The target is the protein component of ribonuclease P from Candidatus Portnoybacteria, and the binder is a 63-residue minibinder. All structures and binding outcomes here are computational estimates, and none has been measured.

Target sequence: MLARINRLSKQKDFEAVFKNGGWQQNKYLAVRFMQNGQLASRSAVVVSAKVTKKAVLRNKIRRQITETLAQSWSDIKKGQDLVWVAKNQIITLEPSAIRQVVQELLKRAKLYVR

Starting design: ESLIELLKRLILQNEVFAEVGKDGNFVGDGIDEDDEEYKELASFFKRLYIEVNILKKILKILQ

A model of the two together, with the target as the first chain:
């Protein structure tokens, strides 16, 4: 689970990301991202009922995405705001595959420090 | 750049995110629906859904 300072929660910050940010997606997951002008990176992860009506499964998927971000947080560029949304097909993936999808999008978005 | 191409790009960028706002039923970090973070996220996605659907209607008129 991400620390509170690393969670994106304010409507104005979401608006900025969707107005000015880049985007990446694959069959399973989409992300919008932008430089926030601050030191700390922040993330929001959302799984809607359209993906599955089972709340337990939605929370499991959300946690798998968030855990991947948390485990690689030091490898992610600083000062980034990220908004992640799961797509319907994500329900077909095992946990390790969800991790790979998150990593793929981070790479395509050039969000790793390296 | 054509207006049609711009509208198509804006819709493409946001459509999957906007679908979150259609029903307003989603999860974030196991947070209670009364949590301020949840309320702000829900409000944002609801607005995004409305905006993307307006763009779709405009695109349909122009085509």
């Amino acid at each position: 689970m991400l620390a509170r300072i690393n969670r994106l929660s304010k409507q104005k910050d979401f608006e900025a990301v969707f107005k000015n940010g880049g985007w990446q997606q694959n069959k399973y997951l989409a992300v919008r991202f932008m430089q926030n002008g601050q030191l700390a990176s922040r993330s929001a992860v959302v799984v809607s009922a359209k993906v599955t009506k089972k709340a337990v499964l939605r929370n499991k998927i959300r946690r798998q995405i968030t855990e991947t971000l948390a485990q690689s947080w030091s490898d992610i560029k600083k000062g980034q705001d990220l908004v992640w949304v799961a797509k319907n097909q994500i329900i077909t993936l095992e946990p390790s595959a969800i991790r790979q999808v998150v990593q793929e999008l981070l790479k395509r978005a050039k969000l790793y420090v390296r | 750049e054509s207006l049609i191409e711009l509208l198509k790009r804006l819709i493409l960028q946001n459509e999957v995110f906007a679908e979150v706002g259609k029903d307003g039923n989603f999860v974030g970090d196991g947070i209670d629906e009364d949590d301020e973070e949840y309320k702000e996220l829900a409000s944002f996605f609801k607005r995004l859904y409305i905006e993307v659907n307006i763009l779709k209607k405009i695109l349909k008129i122009l085509q």

The binder starts with two helices and their connecting loop against the target. Its first helix lies across the target's sheet, from Trp23 and Arg32 to Val46 and Val85. Its loop forms backbone hydrogen bonds with target Val47 and Ala49 and reaches toward Arg58 and Arg62, while its second helix covers target Phe14 and Phe18. Each step mutates the baseline, the best design so far.

## Step 1: position 20

Val20→Trp replaces a binder side chain resting on target Val46, Ser48 and Val85. The predicted outcome for engagement of the target is a large loss. No reliable pose emerges, probably because the indole is too bulky for a space that fits valine.

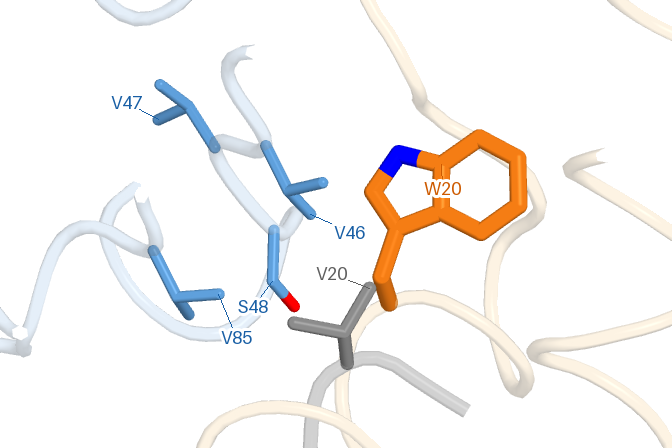
Val20→Trp near target Val46, Ser48 and Val85, with the old side chain gray, the new one orange and target residues blue. In every panel, a dashed line is a polar contact in that particular model; the text counts only contacts that most of the models share.

## Step 2: position 45

Binder Phe45 lies against target Val46 and Val85. After Phe45→Gln, predicted affinity is much lower. The model finds no dependable placement, suggesting that a polar amide is a poor substitute for a ring on this hydrophobic patch.

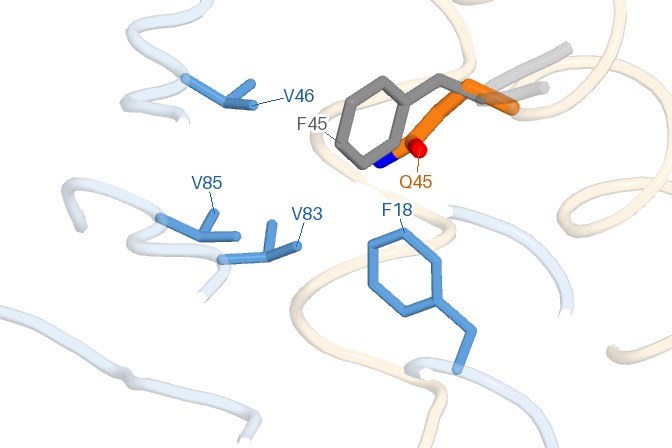
Phe45→Gln near target Phe18, Val46 and Val85.

## Step 3: positions 17, 20, 27 and 29

This step combines Phe17→Leu, Val20→Tyr, Val27→Gln and Asp29→Asn. Binder Phe17 spans target Phe18 and the sheet, Val20 sits on the sheet, and Val27 and Asp29 both meet target Arg62, the latter through a salt bridge. The set weakens predicted affinity. The pose is uncertain and no mutation is isolated, though another large ring at position 20 is suspect.

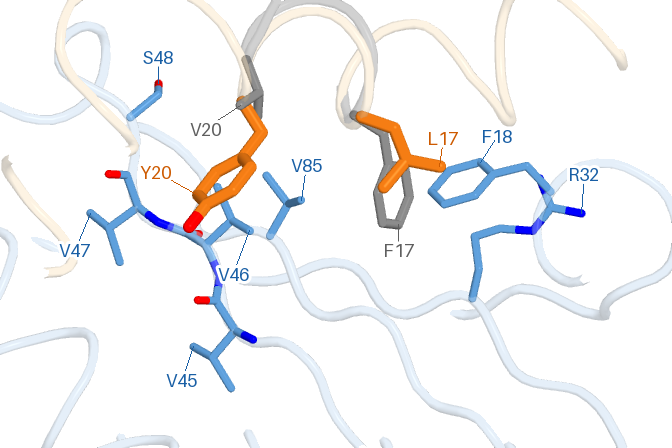
Phe17→Leu and Val20→Tyr, overlaid on the earlier pose, near target Phe18, Val46 and Val85.

## Step 4: positions 12 and 27

Leu12→Glu changes a contact with target Trp23, and Val27→Thr changes one with target Val47, Arg58, Asn59 and Arg62. Per the model, the pair probably enhances recognition, and it becomes the baseline. Glu12 stays on Trp23, Thr27 only grazes Arg58, and binder Glu37 gains a salt bridge to target Arg7. Added negative charge may suit this basic target, but the contacts leave the cause unclear.

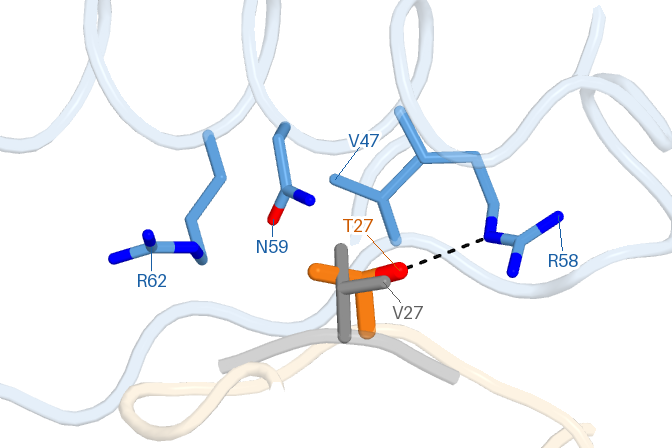
Val27→Thr near target Val47, Arg58, Asn59 and Arg62.

## Step 5: positions 17 and 43

Phe17→Ala removes the ring spanning target Phe18 and the sheet, while Ser43→Pro removes a hydrogen bond to target Gln11. The computed outcome is essentially no change, so the baseline stays. Ala17 touches only Phe18, Pro43 brushes Gln11, and binder Val16 picks up target Val85. Despite its broad contact, the ring appears dispensable.

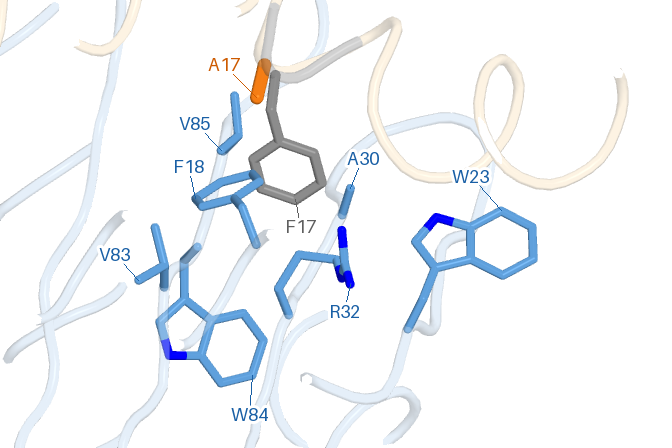
Phe17→Ala near target Phe18, Ala30, Arg32 and Val85.

## Step 6: position 31

Binder Ile31 makes only glancing contact with target Arg62. After Ile31→Tyr, predicted affinity is higher, and the mutation is carried forward. The tyrosine merely skims target Arg58, so direct contacts do not explain the gain.

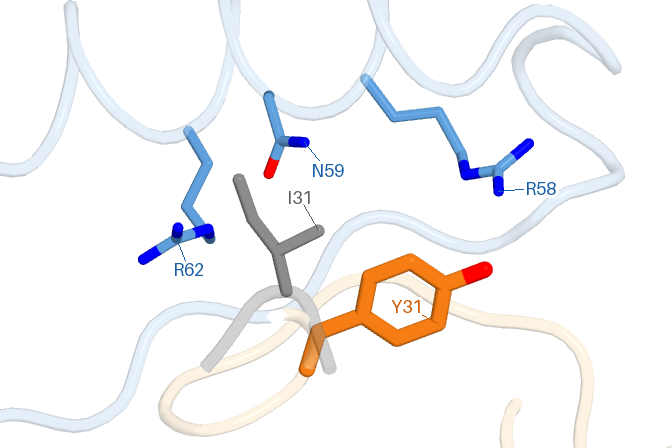
Ile31→Tyr near target Arg58, Asn59 and Arg62.

## Step 7: positions 16, 25 and 28

The mutations are Val16→Ala, Asn25→Lys and Gly28→Ile, at binder positions that touch target Lys87, bond to the Ala49 backbone and graze Val45 and Arg62, respectively. Together they improve predicted affinity and enter the baseline. Ala16 and Lys25 retain those partners, Ile28 settles on target Val46, and binder Glu12 gains a hydrogen bond with target Gln25. Extra hydrophobic cover may help, though the credit cannot be divided.

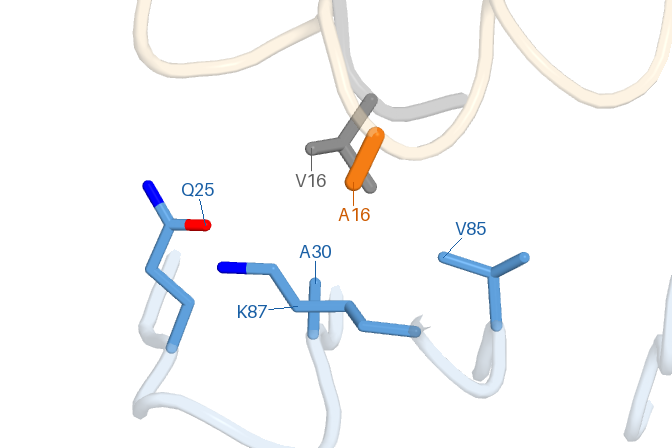
Val16→Ala near target Gln25, Ala30, Val85 and Lys87.

## Step 8: position 37

Glu37→Asp shortens a binder side chain that now has no stable partner. Per the model, it probably leaves recognition intact, and it is not adopted. Asp37 forms a salt bridge with target Lys10, which may be too exposed to water to add much.

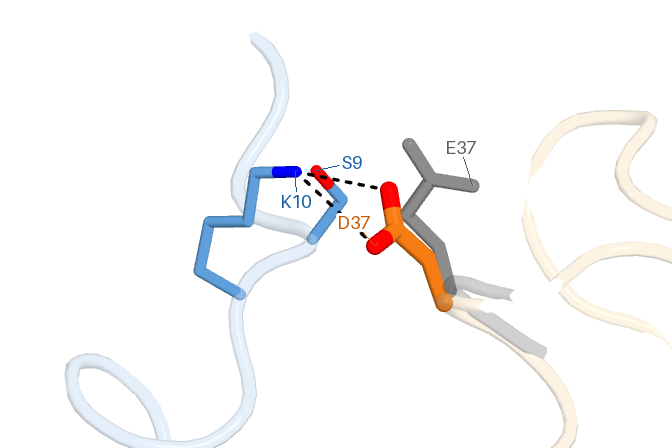
Glu37→Asp near target Ser9 and Lys10.

## Step 9: positions 13 and 37

Glu37→Asp returns alongside Gln13→Glu. Binder Gln13 hydrogen-bonds to target Trp23 and lies against Arg32. The predicted outcome for engagement is a loss. Glu13 keeps those contacts and Asp37 again pairs with target Lys10. Since Asp37 alone is neutral, Glu13 is the likely cost in this setting, perhaps because its charge finds no salt bridge.

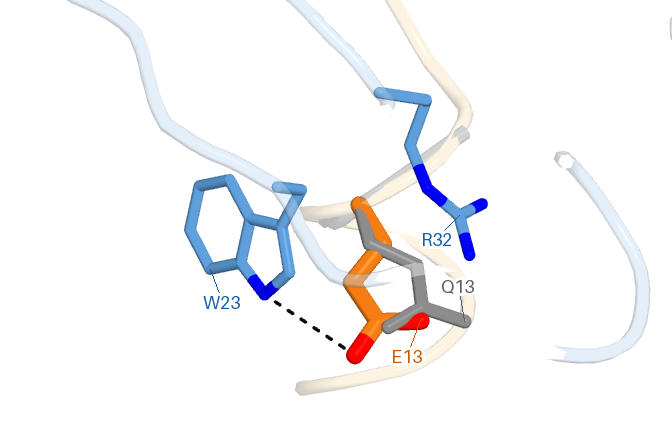
Gln13→Glu near target Trp23 and Arg32.

## Step 10: positions 20, 25 and 41

Val20→Thr, Lys25→Ile and Leu41→Met alter the binder's contacts with target Val46 and Ser48, Ala49, and Phe14, respectively. Afterward, modelled affinity is lower. Ile25 and Met41 add packing, but Thr20 loses Val46, and the binder's hydrogen bonds to target Trp23 and Gln25 disappear. A hydroxyl at the hydrophobic position 20 is one plausible cause.

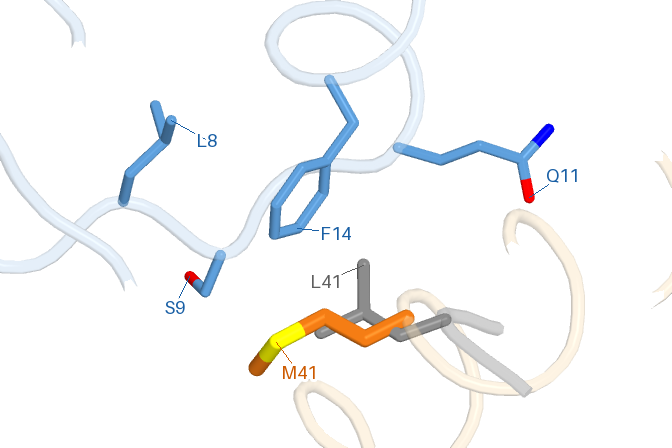
Leu41→Met near target Leu8, Ser9, Gln11 and Phe14.

## Step 11: positions 25, 26, 31 and 44

This step joins Lys25→Ala, Phe26→Lys, Tyr31→Phe and Phe44→Leu. The old binder residues respectively bond to target Ala49, cover Val46, hydrogen-bond to Ser9 in the current baseline, and lie on the helix bearing Phe14 and Phe18. The set sharply weakens predicted affinity. Leu44 keeps its partners, but Ala25 and Lys26 disengage, the Ser9 bond goes, and binder Thr27 loses its backbone bond to target Val47. The loop's detachment from the strand is the likely problem.

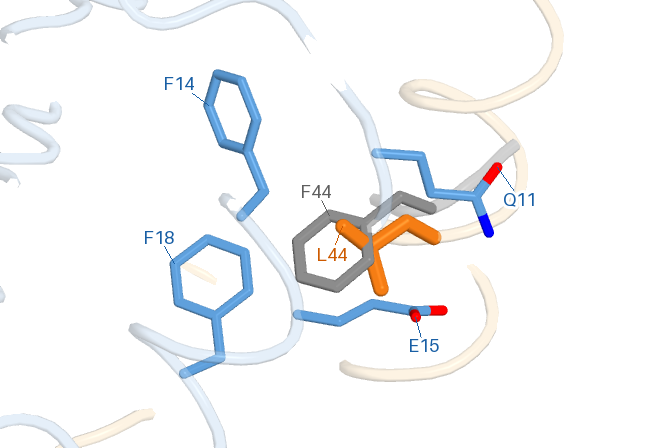
Phe44→Leu near target Gln11, Phe14, Glu15 and Phe18.

## Step 12: positions 17, 25, 30 and 41

Phe17→Met, Lys25→Leu, Gly30→Leu and Leu41→Arg change binder residues that meet the target's sheet, Ala49, Arg7 (faintly) and Phe14, respectively. Per the model, they probably impair recognition severely. Met17 reaches target Val46, Leu25 holds Ala49, Leu30 has no partner, and Arg41 hydrogen-bonds to target Leu8, Ser9 and Gln11. Those bonds may not repay placing a charge against Phe14, and the loop may also need its glycine.

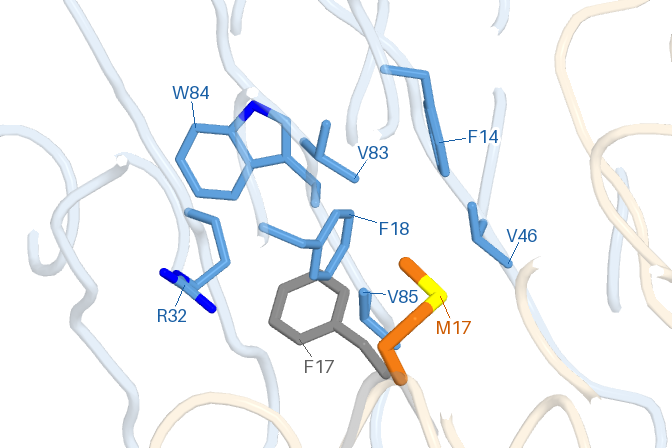
Phe17→Met near target Phe18, Val46 and Val85.

## Step 13: positions 17, 31 and 48

Phe17→Tyr and Leu48→Ile change two binder residues on target Phe18, while Tyr31→Glu replaces the partner of target Ser9. The computed outcome is a loss. Tyr17 hydrogen-bonds to the backbone of target Arg32 and Val83, Ile48 stays on Phe18, and Glu31 makes no lasting contact. Losing Ser9 or burying a hydroxyl could each be responsible.

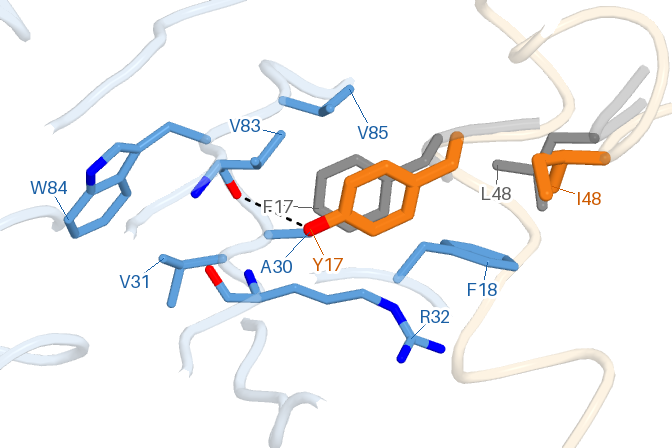
Phe17→Tyr and Leu48→Ile near target Phe18, Arg32 and Val83.

## Step 14: position 19

Binder Glu19 forms a salt bridge with target Lys50. After Glu19→Ile, predicted affinity is far lower. Ile19 rests against Lys50 and gains a backbone hydrogen bond with target Ser48, while binder Tyr31 loses its bond to Ser9. Unlike the salt bridge in step 8, this charge pair appears important.

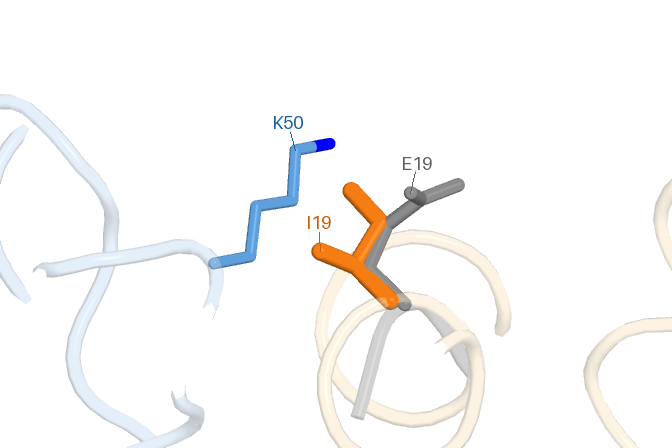
Glu19→Ile beside target Lys50.

## Step 15: positions 13, 17, 23 and 27

Gln13→Glu and Phe17→Ala, at the contacts with target Trp23, Arg32 and Phe18, are joined by Asp23→Ala and Thr27→Val. Binder Asp23 has no stable partner, and Thr27 hydrogen-bonds to target Val47 and Arg58. The combination improves predicted affinity and becomes the baseline.

Glu13 now forms the salt bridge with Arg32 that it lacks in step 9, possibly because Ala17 leaves room. Ala23 nestles against target Ala49 and Lys50, and the restored Val27 keeps the backbone bond while packing on Arg58, Asn59 and Arg62. Any of these may contribute.

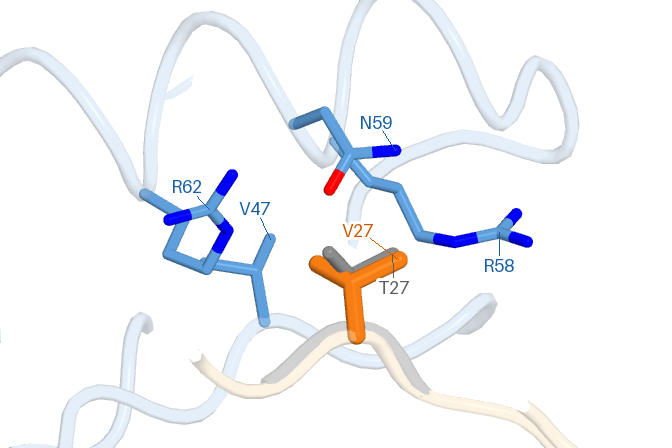
Thr27→Val near target Val47, Arg58, Asn59 and Arg62.

## Step 16: positions 23 and 26

Ala23→Gly trims the binder's contact with target Ala49 and Lys50, and Phe26→Trp enlarges the ring on target Val46 and Ser48. Per the model, the pair probably impairs recognition greatly. Trp26 keeps its partners, but Gly23 loses contact and binder Lys22 comes close to target Lys50. Repulsion, a looser helix end or crowding could explain the drop.

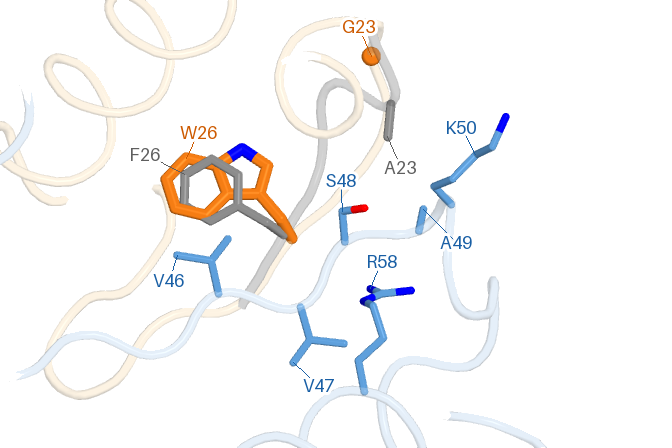
Phe26→Trp and Ala23→Gly near target Val46, Ser48, Ala49 and Lys50.

## The resulting design

The step 15 design is the best overall. Its modelled interface is confident, and it is predicted to bind far better than the start.

Final design: ESLIELLKRLIEENEAAAEVGKAGKFVIDGYDEDDEEYKELASFFKRLYIEVNILKKILKILQ

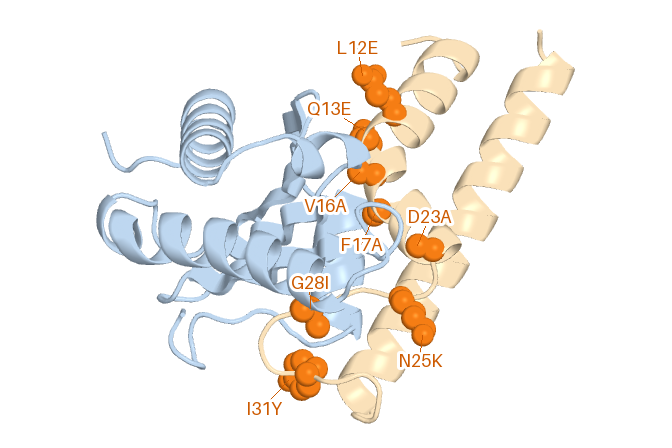
The final complex, with the target pale blue, the binder pale orange and side chains that differ from the start as orange spheres.

## What the predictions favor

The predictions favor hydrophobic cover of target Val46, Phe14 and Phe18, supplied by binder Val20, Phe26, Leu41, Phe44, Phe45 and Leu48. The loop should keep its backbone bonds from positions 25 and 27 to target Ala49 and Val47. Tyrosine is preferred at binder position 31, and alanines at 16, 17 and 23 fit, though these are only tested in combination.

Acidic binder residues suit specific partners: Glu19 with target Lys50 most clearly, Asp29 with Arg62, and Glu13 with Arg32 where the salt bridge can form.

The clearest things to avoid are a bulky ring at binder position 20, a polar residue at 45 and loss of the acid at 19. Combined mutations also caution against positive charge at 26 or 41, and against pairing Gly23 with Trp26. Extra contacts alone do not ensure better predicted binding.